Engineer: How does a nanobody grip a surface where hydrophobic side chains and exposed backbone lie beside charged loops? That is the problem at this site on a bacterial gamma-butyrobetaine hydroxylase-like N-terminal domain-containing protein.

The target sequence: MEKHIPVEINHVKAQRLVRITWDDGHVGDYPLEHLRGYCPCALCQGHDAALGTKFISVPGVGLQTIAPVGNYAVEFHWQDGHSTGIYSYDYLRSLCPCAACVSEQESE

The starting nanobody: QVQLQESGGGLVQAGGSLRLSCAASERIDRFNAMGWYRQAPGKEREFVATITNDGRTKYADSVKGRFTISRDNAKNTVYLQMNSLKPEDTAVYYCAAFLWRGSEFESYWGQGTQVTVSS

Modelled complex:
Amino acid sequence: MEKHIPVEINHVKAQRLVRITWDDGHVGDYPLEHLRGYCPCALCQGHDAALGTKFISVPGVGLQTIAPVGNYAVEFHWQDGHSTGIYSYDYLRSLCPCAACVSEQESE
Amino acid sequence: QVQLQESGGGLVQAGGSLRLSCAASERIDRFNAMGWYRQAPGKEREFVATITNDGRTKYADSVKGRFTISRDNAKNTVYLQMNSLKPEDTAVYYCAAFLWRGSEFESYWGQGTQVTVSS
């Protein structure tokens, strides 16, 4: 599996998304509801669910801050107080909602 | 505040070579990655190459096999060796550096250096 790290992470408030630019030049625009809905923490996914298979709708969710976890992940601190999900860079790359990334995952 | 200064741009004939340099005002081994980007008139800035702090390199498809990114930590400098240059490589080339500084993700950009490849 090829490893990727972000080279830019921006909360684009006007568009309500987080834009991640990766070290291979790929750009992913992650709507806030997308990130919040795929929060990987045990409370959101349940202990039996495969990572990233359970989506939880939290309409209108706001983002407070983004913080690093080691050199491999980030946390999102949501304005509703939720912050327990650790989003590895691998997980974030797998969540990229762009057509190319979605198409690549469907063909596997 | 990190400052990046590019040098080495200029006019070159197609098929020629140039080496760009980017000097940083801080130790470059503290950055998560450094990279080169370019912007031709009327076009969006595009990715050219990156090098991570652990030495992994990645290249845009259009430059693979022709361009090489490297770094010299002792000189706080990253380089872009450009071989087999083509007119379509004409652009302003920007150096960039990326890191987490505390809980803030920061990116720094140079002012750019012009590369012009004539046919």
């Amino acid at each position: 599996m090829e490893k990727h790290i972000p080279v830019e992470i921006n909360h684009v408030k006007a568009q309500r998304l987080v834009r991640i630019t990766w070290d291979d030049g790929h750009v992913g625009d992650y709507p806030l509801e997308h990130l919040r809905g795929y929060c990987p923490c045990a409370l959101c996914q349940g202990h039996d669910a495969a990572l990233g298979t359970k989506f939880i709708s939290v309409p209108g969710v706001g983002l407070q801050t983004i913080a690093p976890v080691g050199n491999y992940a980030v946390e999102f601190h949501w304005q509703d107080g939720h912050s327990t999900g650790i989003y590895s860079y691998d997980y974030l790359r797998s969540l990229c909602p762009c057509a190319a990334c979605v198409s690549e995952q469907e063909s596997e | 505040q990190v400052q990046l200064q590019e040098s080495g741009g200029g006019l070159v004939q197609a098929g020629g070579s140039l080496r760009l340099s980017c000097a940083a005002s801080e130790r470059i081994d503290r950055f998560n990655a450094m990279g080169w980007y370019r912007q031709a008139p009327g076009k969006e800035r595009e990715f050219v190459a990156t090098i991570t702090n652990d030495g992994r390199t990645k290249y845009a498809d259009s430059v693979k096999g022709r361009f090489t990114i490297s770094r010299d930590n002792a000189k706080n400098t990253v380089y872009l060796q450009m071989n087999s240059l083509k007119p379509e490589d004409t652009a302003v080339y920007y150096c960039a550096a990326f890191l987490w500084r505390g809980s803030e993700f920061e990116s720094y950009w140079g002012q750019g250096t012009q590369v012009t490849v004539s046919s």

Analyst: It needs to cover the greasy parts while giving buried polar groups partners. All structures and binding changes here come from a computational model, and none is measured. Numbering is sequential along each chain, not by an antibody scheme.

Engineer: Does the nanobody swap Phe98→Leu improve or worsen binding?

Analyst: It greatly worsens predicted binding. Phe98, in the CDR3 loop, rests against target Val7, and with leucine the model cannot place the nanobody reliably. Leucine is still hydrophobic, so the ring's flat shape may matter.

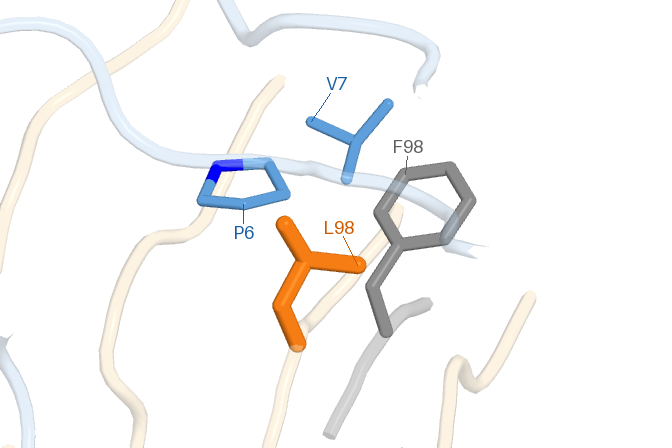
Phe98→Leu beside target Pro6 and Val7, with the old side chain gray, the new one orange and target residues blue. Here and below, any dashes link polar atoms that lie close in one sampled model; the text counts only contacts that most of the models share.

Engineer: Does Phe105→Lys give the target a stronger partner than the starting design?

Analyst: No, a far weaker one is predicted. This CDR3 ring lies along target Val7, Glu8 and Ile9, and the lysine candidate has no dependable pose. Lysine could in principle pair with the glutamate, but its charge probably suits the hydrophobic neighbours poorly.

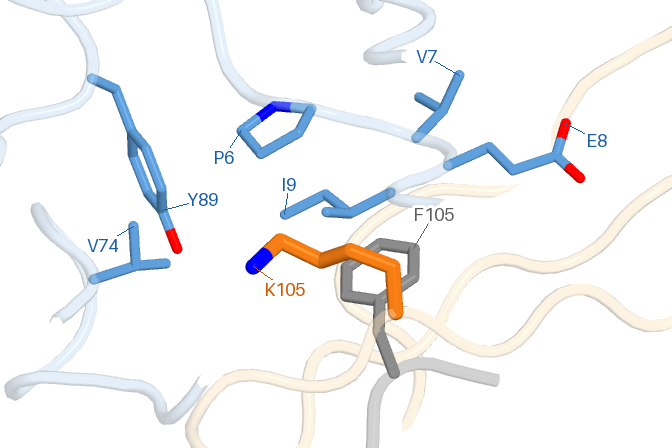
Phe105→Lys laid onto the earlier pose, near target Pro6 through Ile9.

Engineer: Is Lys58→Glu with Ser103→Asp a gain, a loss or neutral?

Analyst: A large predicted loss, with no convincing binding mode. Lys58 in CDR2 forms salt bridges with target Glu2 and Asp23, and hydrogen bonds with target His4 and the Lys3 backbone. Ser103 in CDR3 only grazes target Ile66 and Pro68. Charge repulsion at position 58 is plausible, though the two swaps aren't separated.

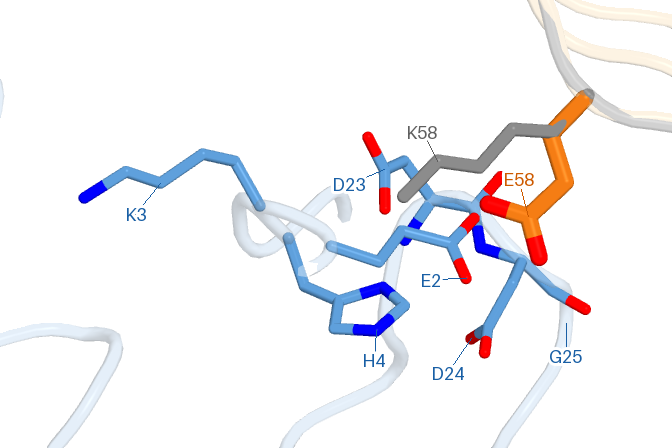
Lys58→Glu laid onto the earlier pose, near target Glu2, Asp23 and Asp24.

Engineer: What is the net effect of Trp100→Asn?

Analyst: A large net loss in modelled binding. Trp100 in CDR3 contacts target Ile9, Ile66, Pro68 and Val74 and hydrogen-bonds to target Tyr89. Asparagine yields no trustworthy complex, presumably because a small amide cannot cover that hydrophobic patch. The starting design stays ahead.

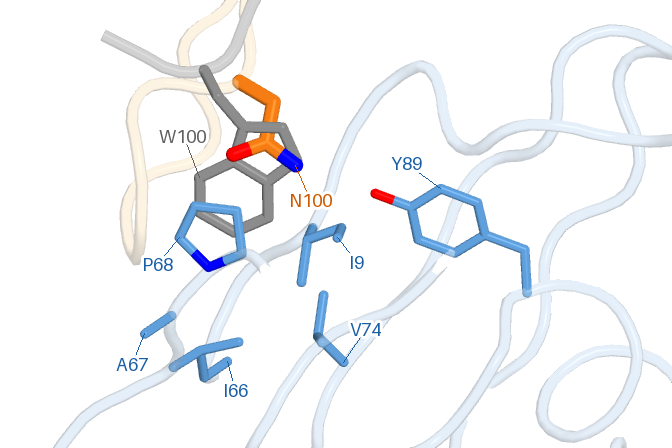
Trp100→Asn laid onto the earlier pose, among target Ile9, Ile66, Pro68, Val74 and Tyr89.

Engineer: Can you tell me whether Asn32→Leu helps or hurts?

Analyst: It helps predicted binding and is carried forward. Asn32 in CDR1 hardly reaches target Ile5, whereas leucine settles against target Ile5, Pro6 and Asn71, probably burying more nonpolar surface. Elsewhere, binder Phe105 picks up target Pro6, and binder Arg56 trades its salt bridge with target Asp23 for contact with target Lys3.

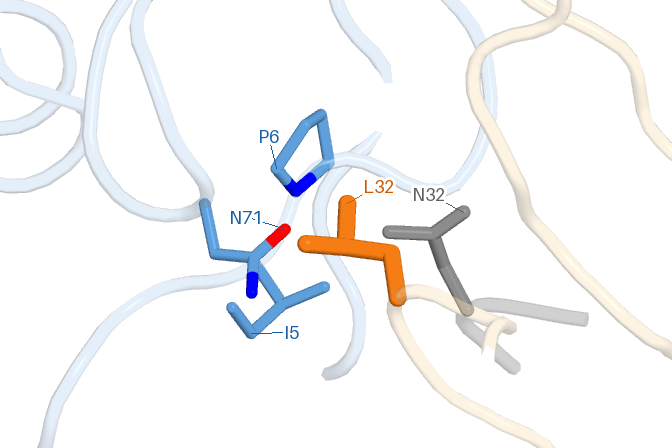
Asn32→Leu beside target Ile5, Pro6 and Asn71.

Engineer: Does Ala33→Phe with Phe98→Arg make a stronger partner than the best design so far?

Analyst: No, a much weaker one in the model, which finds no reliable arrangement. Ala33 in CDR1 just brushes target Ile5, so phenylalanine might crowd that spot, while arginine brings charge to the contact with target Val7. Either could be responsible.

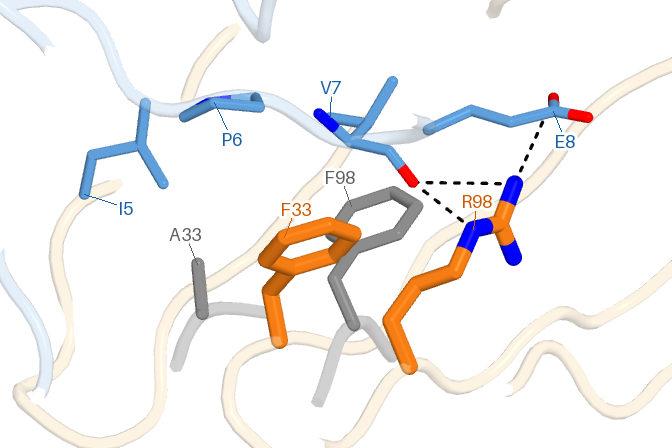
Ala33→Phe and Phe98→Arg beside target Ile5 through Glu8.

Engineer: How would you label Phe98→Tyr: gain, loss or neutral?

Analyst: A predicted loss. Both rings lean on target Val7, so the contacts don't explain it. The added hydroxyl may be awkward to accommodate.

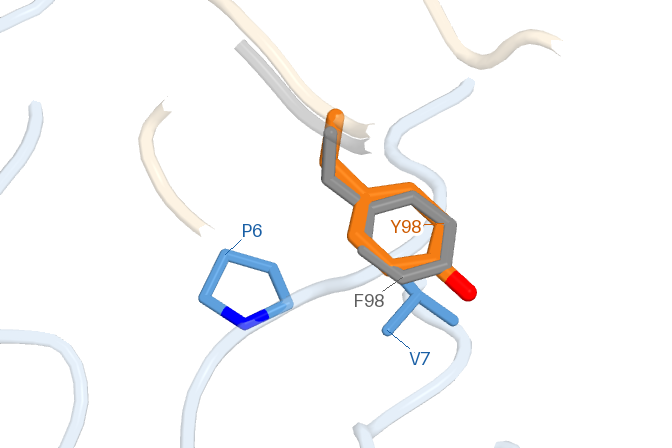
Phe98→Tyr beside target Pro6 and Val7.

Engineer: What does Arg56→Ala do to binding overall?

Analyst: It brings a computed net gain and becomes the best design so far. Alanine keeps this CDR2 position's contact with target Lys3, which now forms a salt bridge with binder Asp54. Removing a positive charge beside the lysine may favor that pairing. Binder Tyr37 also gains a hydrogen bond to the target's Asp23 backbone, while binder Ser107 loses one to its Val7 backbone.

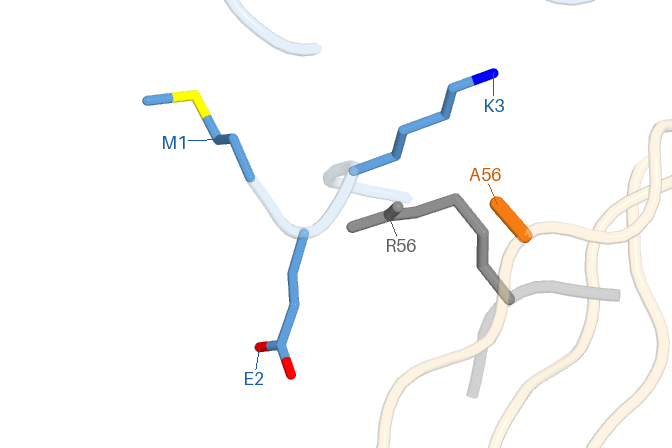
Arg56→Ala beside target Met1, Glu2 and Lys3.

Engineer: Does Leu32→Asn improve or worsen that design?

Analyst: It sharply worsens expected binding. Leucine here touches target Pro6, Asn71 and Tyr89, while asparagine only skims target Gly70 and Asn71. The comparison agrees in both directions, suggesting that nonpolar packing matters here, and Leu32 stays.

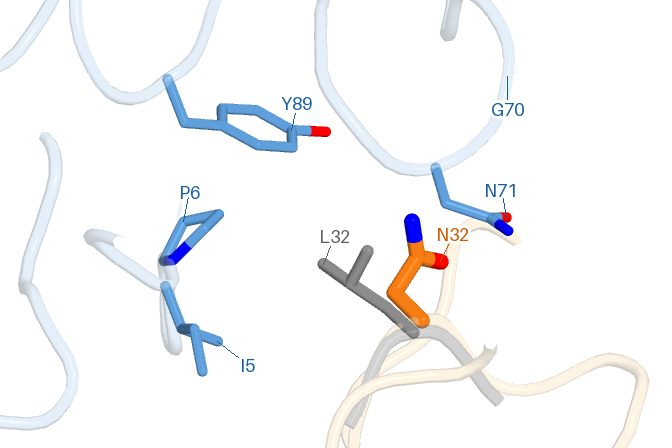
Leu32→Asn near target Pro6, Gly70, Asn71 and Tyr89.

Engineer: Would Phe98→Leu with Phe105→Leu give the target a stronger partner?

Analyst: No, a far weaker one, by prediction. Leu98 still meets target Val7, but Leu105 lets go of it while keeping target Pro6, Glu8 and Ile9. Binder Leu32 also loses target Pro6, and binder Trp100 loses target Ile66. The rings may support neighbouring contacts, though this candidate cannot apportion the damage.

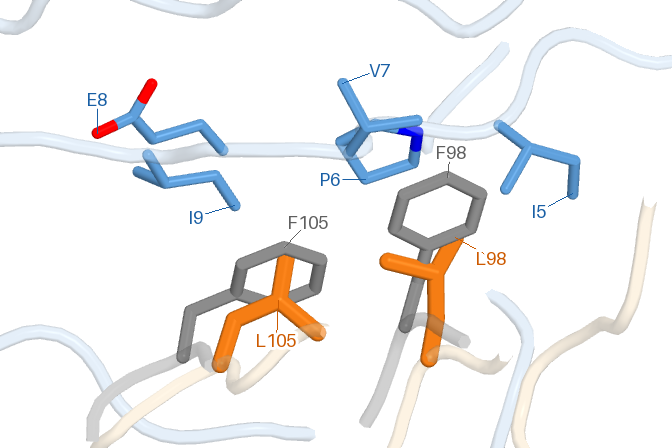
Phe98→Leu and Phe105→Leu along target Ile5 through Ile9.

Engineer: Gain, loss or neutral for Phe98→His?

Analyst: Neutral in the model, so Phe98 stays. Histidine keeps the contact with target Val7 and adds a hydrogen bond to its backbone, while bonds around target Asp23 rearrange. A compact flat ring seems sufficient, and the new bond may offset the cost of burying a more polar group.

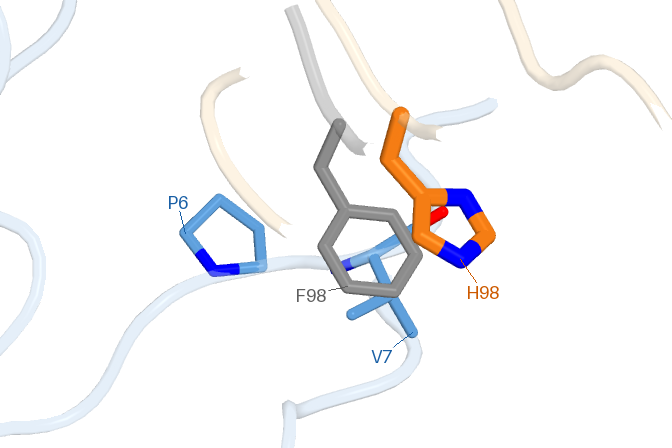
Phe98→His beside target Pro6 and Val7.

Engineer: What is the net effect when the swap is Trp100→Gly?

Analyst: A heavy net loss is predicted, and the nanobody's placement becomes uncertain. Glycine has no side chain to cover the patch around target Ile66 or bond to target Tyr89. It may also loosen CDR3.

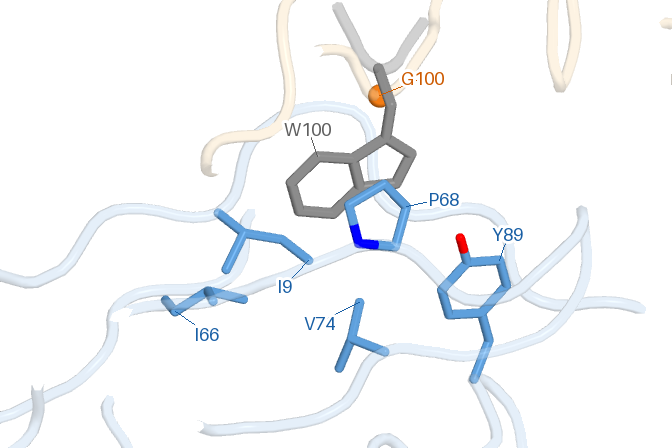
Trp100→Gly among target Ile9, Ile66, Pro68, Val74 and Tyr89.

Engineer: Is binding better or worse with Trp100→Met?

Analyst: Far worse, as computed, again without a credible pose. Methionine is hydrophobic but lacks tryptophan's broad, rigid ring and its hydrogen-bond donor for target Tyr89. Taken with asparagine and glycine, this suggests that neither polarity nor greasiness alone can replace the indole.

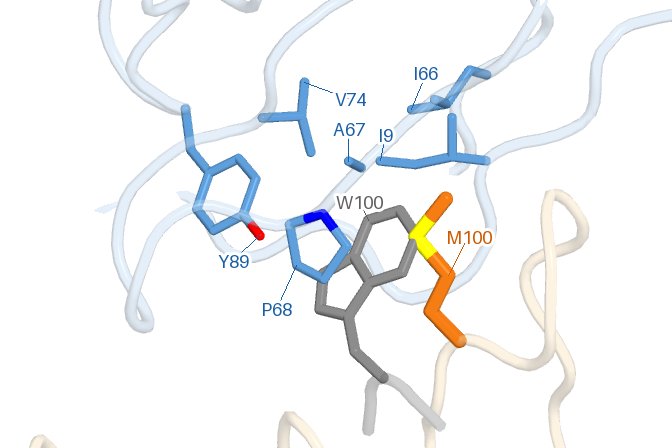
Trp100→Met among target Ile9, Ile66, Pro68, Val74 and Tyr89.

Engineer: Does Phe105→Val make a stronger partner than the best design so far?

Analyst: No, a weaker one is expected. Valine keeps target Val7, Glu8 and Ile9 and makes a backbone-to-backbone hydrogen bond with that isoleucine, but no longer reaches target Pro6. Binder Phe47 also loses target Asp23, while binder Ser103 bonds to the target's Ile66 backbone. In this design, the lost packing may outweigh the new bonds.

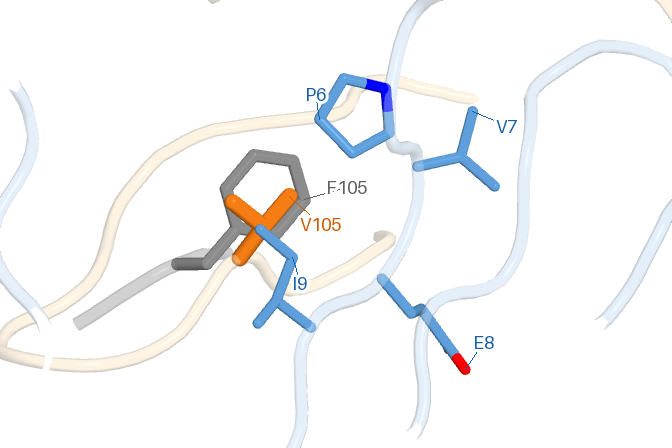
Phe105→Val along target Pro6 through Ile9.

Engineer: How would you classify Thr52→Ala together with Tyr59→Asn?

Analyst: As a predicted gain, and both CDR2 swaps are kept. Thr52 presses on target Ile5, whereas alanine only brushes it and target Lys3. Position 59 scarcely meets target Glu2 either way. The new contacts arise nearby: binder Ala33 takes up target Ile5, and binder Asn53 touches and hydrogen-bonds to target Asn71. Smaller side chains may let the loops settle differently, but neither swap can be credited alone.

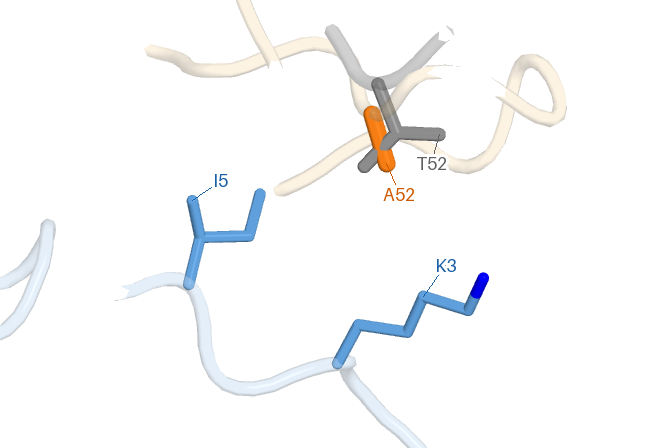
Thr52→Ala beside target Lys3 and Ile5.

Engineer: On that background, what is the net effect of Phe98→His?

Analyst: Essentially none is predicted, and Phe98 remains. Histidine again sits against target Val7 and bonds to its backbone. Binder Leu32 gains contact with target Ile5 as binder Ala33 loses it, and the bonds to target Asp23 shift, apparently an even exchange.

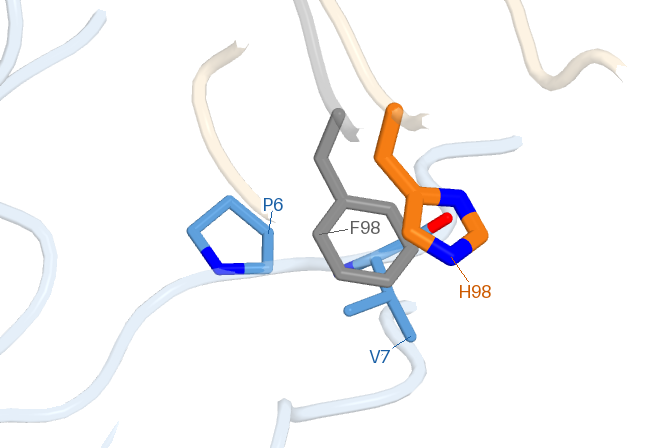
Phe98→His with target Pro6 and Val7.

Engineer: And does Phe105→Val improve or worsen binding on that same background?

Analyst: Neither; it looks neutral in the model, so Phe105 stays. Valine holds target Val7 and Ile9 but gives up Pro6 and Glu8. Binder Leu32 gains target Ile5, while other contacts go, including binder Asn53's hydrogen bond to target Asn71. The contacts don't explain why valine is tolerated now, but its cost seems to depend on the surrounding design.

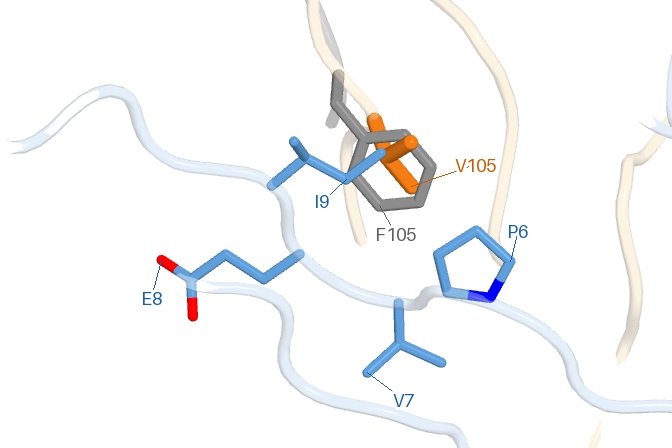
Phe105→Val with target Pro6, Val7, Glu8 and Ile9.

Engineer: Which candidate is best overall?

Analyst: The one carrying Asn32→Leu, Thr52→Ala, Arg56→Ala and Tyr59→Asn. Its interface is modelled with confidence, and it is predicted to bind far better than the start.

Its sequence: QVQLQESGGGLVQAGGSLRLSCAASERIDRFLAMGWYRQAPGKEREFVATIANDGATKNADSVKGRFTISRDNAKNTVYLQMNSLKPEDTAVYYCAAFLWRGSEFESYWGQGTQVTVSS

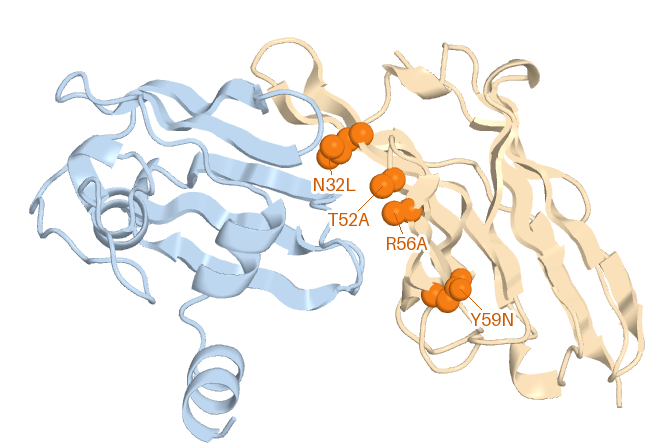
The whole final complex, with the target pale blue, the binder pale orange and side chains that differ from the start as orange spheres.

Engineer: So what does this target want from a binder?

Analyst: The predictions favor a hydrophobic core built from CDR3 and CDR1. Binder Trp100 covers target Ile9, Ile66, Pro68 and Val74 and bonds to target Tyr89. Position 98 needs a compact aromatic ring, phenylalanine or histidine, against target Val7. Position 105 wants a hydrophobe along target Pro6 through Ile9, with phenylalanine more dependable than valine. Leucine at 32 extends the packing to target Pro6 and Asn71.

Around that core, they favor complementary charges: binder Lys58 by target Glu2 and Asp23, and binder Asp54 by target Lys3, with alanine at 56. The smaller Ala52 and Asn59 are favored as a pair.

They argue against asparagine, glycine or methionine at 100, leucine or tyrosine at 98, lysine at 105, asparagine at 32 and arginine at 56. An acid at 58 and arginine at 98 also look risky, though each appears only alongside another swap.